An antibody Fv against an SH3 domain-containing protein

The binder covers a surface of strands and adjoining loops on an SH3 domain-containing protein, where acidic and basic side chains lie among a few hydrophobic ones. All structures and outcomes here come from modelling, so they are plausible predictions that no experiment has checked.

Target: MSTNFELRRQTDDLVYSFARADRPDGLLGFKRADRDLWIVFKGRLGWVAWDDENQVVAGRPWNVLPEDQPADCPPQGDWVSKKGNRSYVYELVHVNPSDP

Starting Fv: VH: EVQLQESGPSLVKPSQTLSLTCSVTGDSVDIDLWSWIRKFPGNKLEYMGYIDEDGDIKYHPSLKSRISITRDTSKNQYYLQLNSVTTEDTATYYCARGIVGYWGQGTSVTVSS VL: DIVLTQSPATLSVTPGDSVSLSCRASQSVNTRLHWYQQKSHESPRLLIKYANKLLSGIPSRFSGSGSGTDFTLSINSVETEDFGMYFCQQTFKFPYTFGGGTKLEIK

The two are predicted to dock like this:
Amino acid sequence: MSTNFELRRQTDDLVYSFARADRPDGLLGFKRADRDLWIVFKGRLGWVAWDDENQVVAGRPWNVLPEDQPADCPPQGDWVSKKGNRSYVYELVHVNPSDP
Amino acid sequence: EVQLQESGPSLVKPSQTLSLTCSVTGDSVDIDLWSWIRKFPGNKLEYMGYIDEDGDIKYHPSLKSRISITRDTSKNQYYLQLNSVTTEDTATYYCARGIVGYWGQGTSVTVSS
Amino acid sequence: DIVLTQSPATLSVTPGDSVSLSCRASQSVNTRLHWYQQKSHESPRLLIKYANKLLSGIPSRFSGSGSGTDFTLSINSVETEDFGMYFCQQTFKFPYTFGGGTKLEIK
């Protein structure tokens, strides 16, 4: 299974990998390999990191309005996530599929 | 500016438990991910494991039965405990902020009778 | 475990020479390959992340290239402060692993 993009946490280089996966709602979705966390296009919100278990937005692109985002892929660059009272910054990077 | 300082014994007898402390300044140990790495004689490096901001841990499989990484947020410290040591655990031990990044100065530990 | 093989084991050079250090992975690590420098009696210092991203404060004479299994650290015009050990690290698959190192020494 090829990785489509990564979220690289700026402070410690923890990396989460996402790959295209089917969603029951038929929307274009990219699932984190190790958790039920998604990158999806959520209507007026644009591309978001979506926690399916808790039904909440877990993160979003920094300073890129939904109308300025690509329709078919999440924008590269900084993404901001909240965890409790803390904010984390990731860099979203599109990666080429790796050969098996 | 983050600073990490390792502390603990420089000599441990075989079969005993090695206990090391990493004291952190300039950042909180309950934010981000904190690692332990060791360097054996002969320049071999081994990534031992980490503790993250949620308290979740990940250990090198070869160490999983005898390693423990914990933290104390009130002291801003995190710890390595390695049980049942042998002479093969002789190494310089480093604490580090992150998986890739900033390492402490290291502390030399010899396991010998 | 992913094995990283560094070559050569030792490079003897004169200041001003340009050099390349190799790191080969036993399987693809994509671009999750990082380079460290360790001078005598110091802890390792990160030079390059993700194959080619030079950290702030590292001299521009350092550069990295590669993806997949073959990676190179290049130093244009070696300076006396550059002598020491160089290690690669992969963070693609746990356990994360390091290469055996290349020693850069004065000829």
């Amino acid at each position: 299974m090829s990785t489509n993009f990564e979220l690289r946490r700026q402070t410690d280089d923890l990396v989460y990998s996402f790959a295209r996966a089917d969603r029951p709602d038929g929307l274009l979705g990219f699932k984190r390999a190790d958790r039920d966390l998604w990158i999806v296009f959520k209507g007026r919100l644009g591309w978001v990191a979506w926690d399916d278990e808790n039904q909440v937005v877990a993160g979003r692109p920094w300073n890129v309005l939904p109308e300025d985002q690509p329709a078919d892929c999440p924008p590269q660059g900084d993404w901001v996530s909240k965890k409790g009272n803390r904010s984390y910054v990731y860099e979203l990077v599109h990666v080429n599929p790796s050969d098996p | 500016e983050v600073q990490l300082q390792e502390s603990g014994p420089s000599l441990v007898k075989p079969s005993q438990t090695l206990s090391l402390t990493c004291s952190v300044t300039g950042d909180s140990v309950d934010i981000d991910l904190w690692s332990w790495i060791r360097k054996f004689p002969g320049n071999k490096l081994e990534y031992m494991g980490y503790i993250d901001e949620d308290g979740d841990i990940k250990y090198h499989p070869s160490l999983k039965s005898r390693i423990s990484i914990t933290r104390d947020t009130s002291k801003n410290q995190y710890y390595l405990q390695l049980n049942s040591v042998t002479t093969e655990d002789t190494a310089t031990y480093y604490c580090a902020r992150g998986i890739v990044g900033y390492w402490g100065q290291g502390t030399s530990v010899t396991v010998s009778s | 475990d992913i094995v990283l093989t560094q070559s050569p084991a030792t490079l003897s050079v004169t200041p001003g020479d340009s050099v390349s250090l190799s790191c080969r992975a036993s399987q693809s690590v994509n671009t999750r390959l990082h380079w460290y420098q360790q001078k005598s009696h110091e802890s390792p210092r990160l030079l390059i992340k993700y194959a080619n991203k030079l950290l702030s404060g590292i001299p521009s004479r350092f550069s990295g290239s590669g993806s997949g299994t073959d990676f190179t650290l290049s130093i244009n015009s070696v300076e006396t402060e550059d002598f020491g050990m160089y290690f690669c690290q992969q963070t693609f698959k746990f356990p994360y692993t390091f290469g055996g190192g290349t020693k850069l020494e004065i000829k």

Binder residues carry H: or L: for the heavy or light chain, and target residues have no prefix. Numbering is sequential along each chain and follows no antibody scheme. Each mutant is made from the running best and compared with it.

Mutant 1. H:Asp30His with L:Asn30Gln is computed to be neutral. Position H:30, in CDR-H1, makes no steady contact with either side chain. In CDR-L1, the longer glutamine just brushes Glu6 and Val95, where asparagine had no lasting partner. The starting design remains the running best.

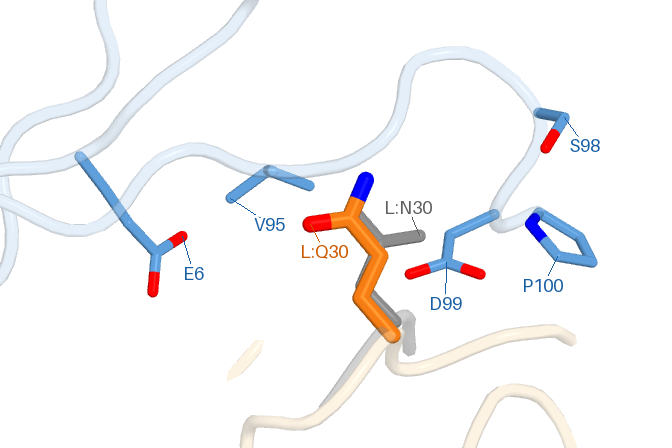
L:Asn30Gln near Glu6, Val95 and Asp99, with the old side chain gray, the new one orange and target residues blue. In every panel, a dashed line is a polar contact in that particular model; only those that persist from model to model count as bonds in the text.

Mutant 2. L:Asn30Asp with L:Tyr50Trp is computed to be strongly unfavorable. L:Tyr50, in CDR-L2, lies against Arg8, Asp13 and Val15 and hydrogen-bonds to Asp13. Tryptophan is bulkier and lacks the hydroxyl, so it may fit poorly. The model cannot place this mutant reliably, and neither swap can be singled out.

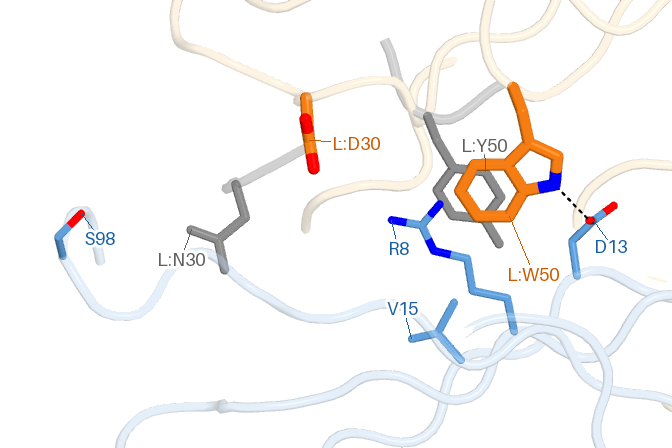
L:Tyr50Trp and L:Asn30Asp with Arg8, Asp13, Val15 and Ser98.

Mutant 3. H:Arg97Asn with L:Lys49Arg is computed to be unfavorable. H:Arg97, in CDR-H3, hydrogen-bonds to the Thr11 backbone, and the framework residue L:Lys49 forms a salt bridge with Asp13. Asparagine may be too short for the first role, while arginine keeps the charge for the second but changes its shape. The mutant's pose is too uncertain to test either idea.

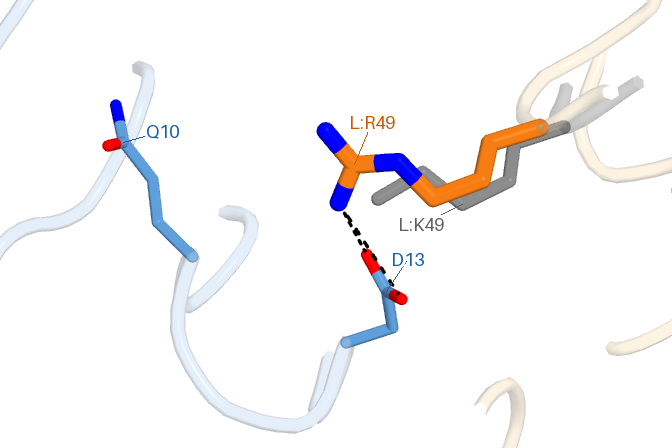
L:Lys49Arg with Gln10 and Asp13.

Mutant 4. The pair L:Arg32Leu and L:Tyr50Phe is computed to be very unfavorable. L:Arg32, in CDR-L1, pairs with Glu6 and rests on Val15. Leucine cannot make that salt bridge, and phenylalanine cannot hydrogen-bond to Asp13. Removing both polar groups plausibly explains why no dependable pose emerges.

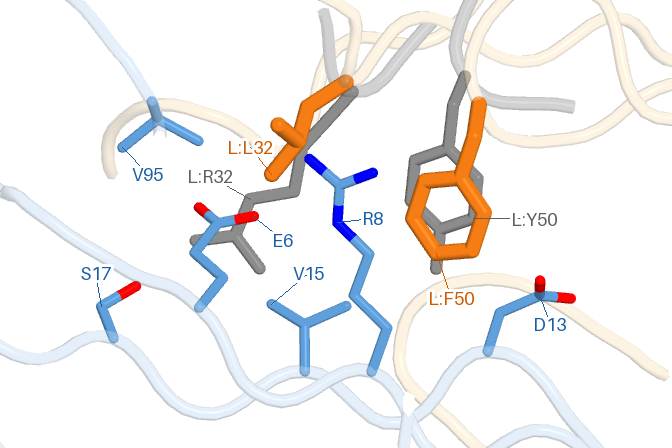
L:Tyr50Phe and L:Arg32Leu with Glu6, Arg8, Asp13 and Val15.

Mutant 5. Combining H:Gly98Ser and L:Tyr50Gly is computed to be strongly unfavorable. H:Gly98, in CDR-H3, only grazes Asp12, though its flexibility may matter to the loop. Glycine at L:50 removes both the ring and the hydroxyl. The binder's placement becomes uncertain.

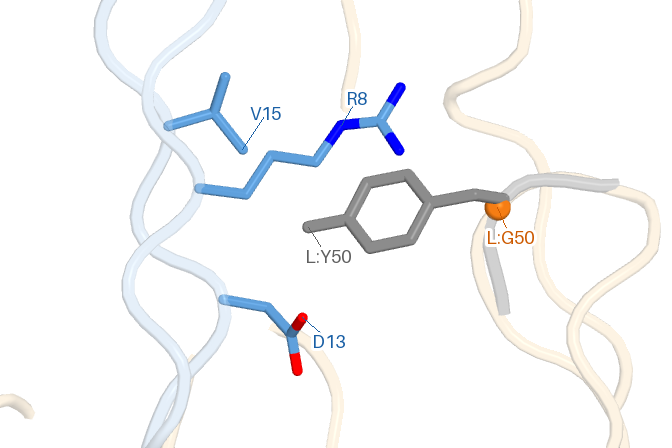
L:Tyr50Gly laid onto the earlier design's pose, with Arg8, Asp13 and Val15.

Mutant 6. L:Asn30Gly with L:Tyr50Glu is computed to be highly unfavorable. L:Asn30 has no steady contact to lose, which casts suspicion on the glutamate: it would put a negative charge where tyrosine hydrogen-bonds to Asp13. Without a reliable pose, this remains an inference.

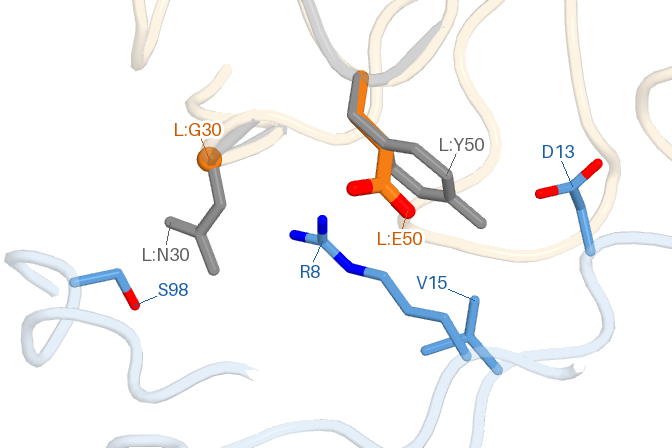
L:Tyr50Glu and L:Asn30Gly laid onto the earlier design's pose, with Arg8, Asp13, Val15 and Ser98.

Mutant 7. H:Asp32Thr with L:Asn30Arg is computed to be favorable. In CDR-H1, H:Asp32 hydrogen-bonds to Thr11 but crowds the like charge of Asp12. Threonine gives up the bond, sheds the charge and rests against Thr11. L:Arg30 puts an idle position to work, forming a salt bridge with Glu6 and a hydrogen bond to Thr3. Elsewhere, H:Ile31 gains a backbone hydrogen bond to Tyr88, although H:Glu53 now approaches Asp12. Better charge matching from either swap could explain the gain, and both enter the running best.

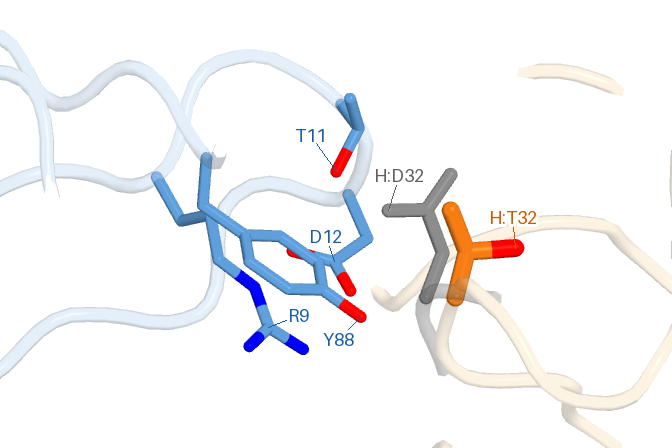
H:Asp32Thr with Arg9, Thr11, Asp12 and Tyr88.

Mutant 8. H:Val100Ala with L:Arg32Phe is computed to be strongly unfavorable. In CDR-H3, valine's packing on Asp13 dwindles to alanine's faint touch on Asp12 and Asp13. L:Phe32 leans on Arg8, abandoning both the Glu6 salt bridge and Val15. New heavy-chain salt bridges to Arg35 and Arg86 apparently cannot make up for these losses.

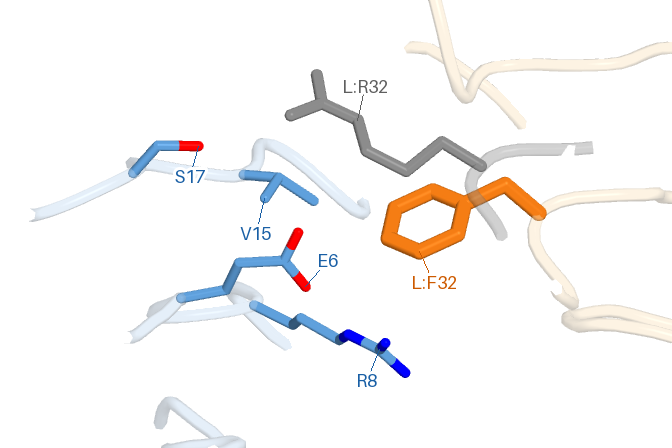
L:Arg32Phe with Glu6, Arg8, Val15 and Ser17.

Mutant 9. The swaps H:Gly98Asp and L:Arg30Lys are computed to be very unfavorable together. Lysine keeps the charge that L:Arg30 offers Glu6, but has fewer hydrogen-bond donors. Aspartate at H:98 would bring a negative charge beside Asp12 and could distort the loop. It seems the likelier cause, but the model gives no trustworthy pose.

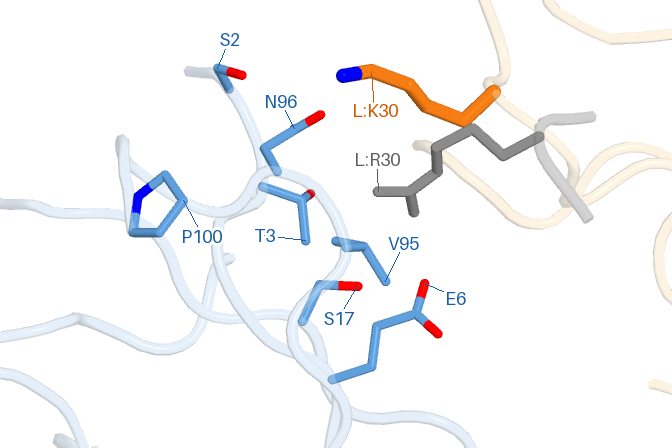
L:Arg30Lys with Thr3, Glu6 and Val95.

Mutant 10. H:Glu53Asp with L:Thr31Asp is computed to be favorable. In CDR-H2, the shorter H:Asp53 keeps the salt bridges to Arg9 and Lys83 and no longer crowds Asp12, though it loses its packing on Tyr88. In CDR-L1, L:Asp31 turns a glancing contact with Arg8 into a salt bridge. H:Asp54 and H:Asp56 also pair with Arg35, and H:Leu33 packs against Leu14, while H:Thr32 leaves Thr11. Acids facing basic partners probably account for the gain. This mutant becomes the running best.

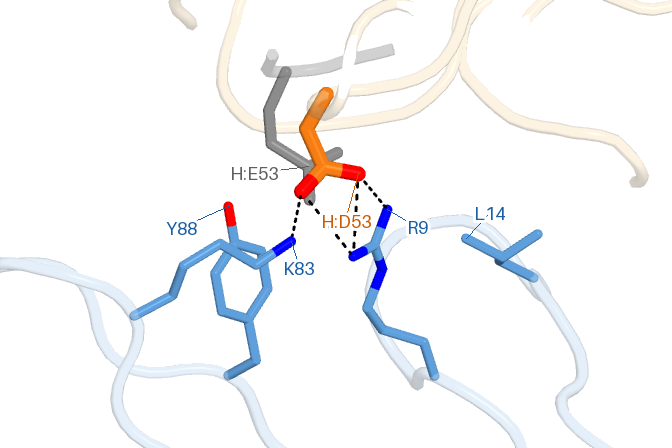
H:Glu53Asp with Arg9, Leu14, Lys83 and Tyr88.

Mutant 11. H:Ile31Ala with L:Lys53Arg is computed to make little difference. In CDR-H1, alanine loses isoleucine's packing on Tyr88 but keeps the backbone hydrogen bond to it and the contact with Arg86. In CDR-L2, where lysine had no steady partner, L:Arg53 pairs with Glu91 but approaches Arg8, so attraction and repulsion may cancel. Neither swap is kept.

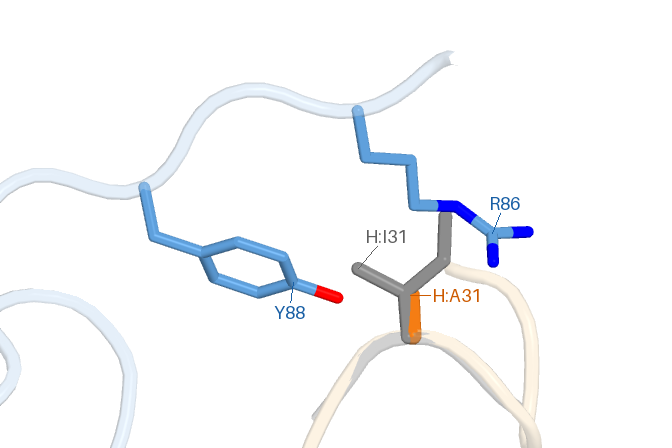
H:Ile31Ala with Arg86 and Tyr88.

Mutant 12. H:Asp30Asn with H:Leu33Phe, both in CDR-H1, is computed to be strongly unfavorable. H:Asp30 by now forms a salt bridge with Arg86, which neutral asparagine loses. H:Phe33 still meets Leu14 but lacks leucine's packing and backbone hydrogen bond with Asp12, perhaps because the ring displaces the loop. L:Ser28 also leaves Pro100. Either swap could be responsible.

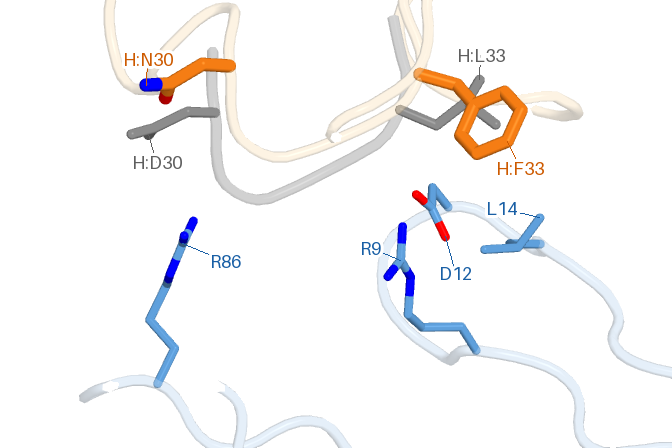
H:Leu33Phe and H:Asp30Asn with Arg9, Asp12, Leu14 and Arg86.

Mutant 13. H:Asp52Ser with H:Val100Leu is computed to be roughly neutral. Serine gives up only a marginal CDR-H2 contact with Leu14, and leucine lies against Asp13 as valine does. The Arg35 salt bridges and L:Lys49's packing on Asp13 disappear with little net effect, suggesting that they are secondary. The running best stands.

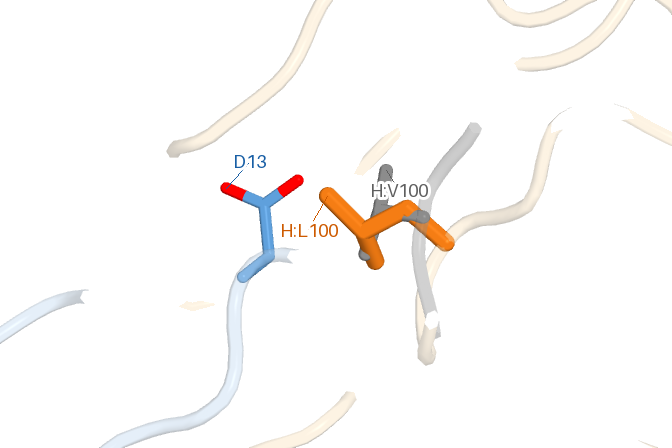
H:Val100Leu with Asp13.

Mutant 14. H:Ile31Phe with H:Asp53Glu is computed to be about even with the running best, and is not kept. Phenylalanine covers Arg86 and Tyr88 but loses the backbone hydrogen bond. Glutamate retains both salt bridges and regains Tyr88, while H:Asp54 loses Arg35. Either acid seems workable at H:53, hinting that L:Asp31 mattered more in mutant 10.

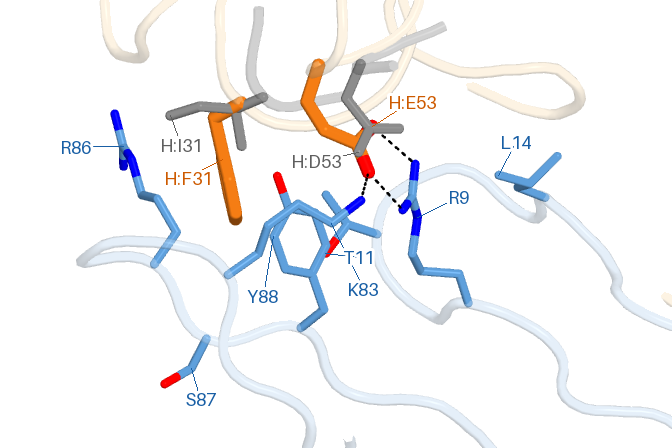
H:Asp53Glu and H:Ile31Phe with Arg9, Lys83, Arg86 and Tyr88.

Mutant 15. H:Ile31Ala with H:Ile99Pro is computed to be favorable. Alanine behaves as in mutant 11. In CDR-H3, isoleucine's backbone hydrogen bond with Asp12 is lost, but proline adds packing on Asp13 to that on Leu14. H:Arg97 regains its bond to the Thr11 backbone, while H:Leu33 loses its packing and L:Asp31 nears Glu6. Because the alanine brought no net gain earlier, proline is the likelier contributor, perhaps by stiffening the loop, although it is never tested alone. Both swaps join the running best.

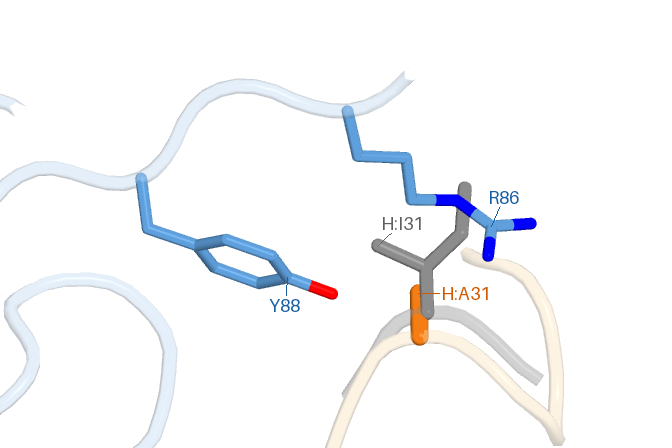
H:Ile31Ala with Arg86 and Tyr88.

Mutant 16. H:Pro99Tyr with L:Asp31Glu is computed to be highly unfavorable. Tyrosine keeps the packing on Asp13 and Leu14 and restores the Asp12 backbone bond. Glutamate still pairs with Arg8 but now lies near Asp99 as well as Glu6. Added repulsion or a looser loop may contribute, but the contacts do not explain so large a drop.

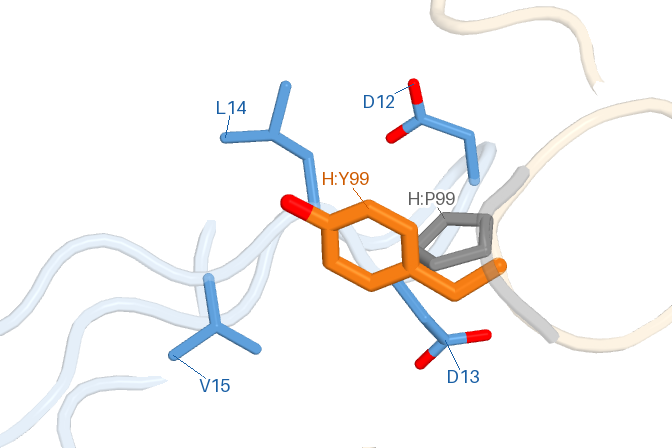
H:Pro99Tyr with Asp12, Asp13, Leu14 and Val15.

Mutant 17. Together, H:Gly98Phe and L:Tyr50Arg are computed to be very unfavorable. A large ring replaces the glycine beside Asp12, where there may be no room. Arginine could pair with Asp13, but it would face Arg8, against which the tyrosine packs. No reliable pose is found.

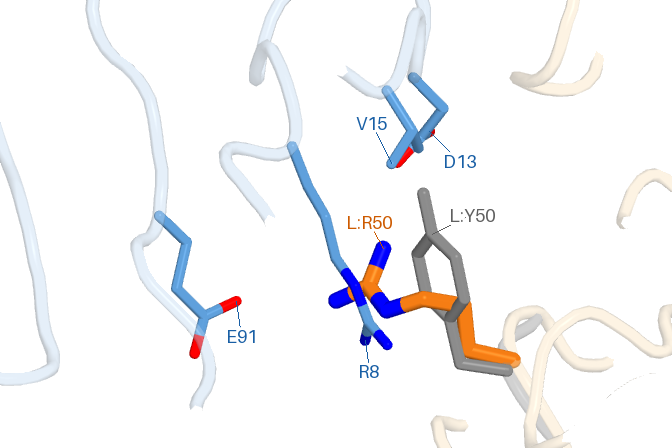
L:Tyr50Arg laid onto the earlier design's pose, with Arg8, Asp13, Val15 and Glu91.

Mutant 18. H:Ser28Gln with L:Tyr50Glu is computed to be strongly unfavorable. In CDR-H1, glutamine hydrogen-bonds to Arg86, which serine barely reaches. L:Glu50 forms a salt bridge with Arg8, but loses the Asp13 hydrogen bond and sits near the negative charges of Asp13 and Glu91. This mixed site appears to suit a neutral, polar ring better than either charge.

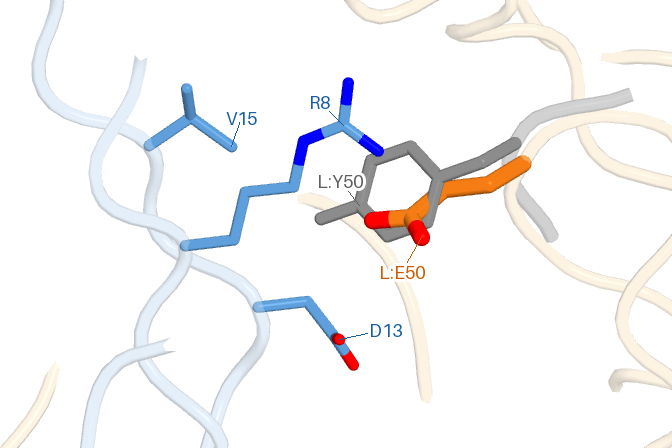
L:Tyr50Glu with Arg8, Asp13 and Val15.

The overall best is mutant 15, computed to be far more favorable than the start, with a confidently predicted interface. It carries H:Ile31Ala, H:Asp32Thr, H:Glu53Asp, H:Ile99Pro, L:Asn30Arg and L:Thr31Asp.

Final Fv: VH: EVQLQESGPSLVKPSQTLSLTCSVTGDSVDATLWSWIRKFPGNKLEYMGYIDDDGDIKYHPSLKSRISITRDTSKNQYYLQLNSVTTEDTATYYCARGPVGYWGQGTSVTVSS VL: DIVLTQSPATLSVTPGDSVSLSCRASQSVRDRLHWYQQKSHESPRLLIKYANKLLSGIPSRFSGSGSGTDFTLSINSVETEDFGMYFCQQTFKFPYTFGGGTKLEIK

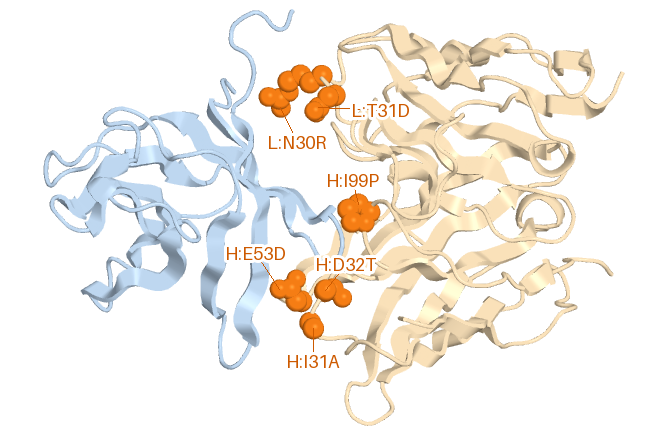
The final complex, with the target pale blue, the binder pale orange and side chains that differ from the start as orange spheres.

The predictions favor a binder that matches this target's charges patch by patch. Acids at H:30, H:53, H:54 and H:56 face Arg86, Arg9, Lys83 and Arg35, and aspartate at L:31 meets Arg8. Arginines at L:30 and L:32 serve Glu6, and L:Lys49 serves Asp13. Along the stretch from Thr11 to Leu14, the favored residues are neutral threonine at H:32, leucine at H:33, arginine at H:97, proline at H:99 and valine or leucine at H:100. Position H:31 appears tolerant of size.

The predictions also favor keeping L:Tyr50, L:Arg32 and H:Gly98: every mutant replacing one of them fares much worse, though always with a second swap present. They argue against crowding Asp12 or Asp13 with acids, replacing polar anchors with purely hydrophobic side chains, and gaining a salt bridge by placing a charge next to others of the same sign.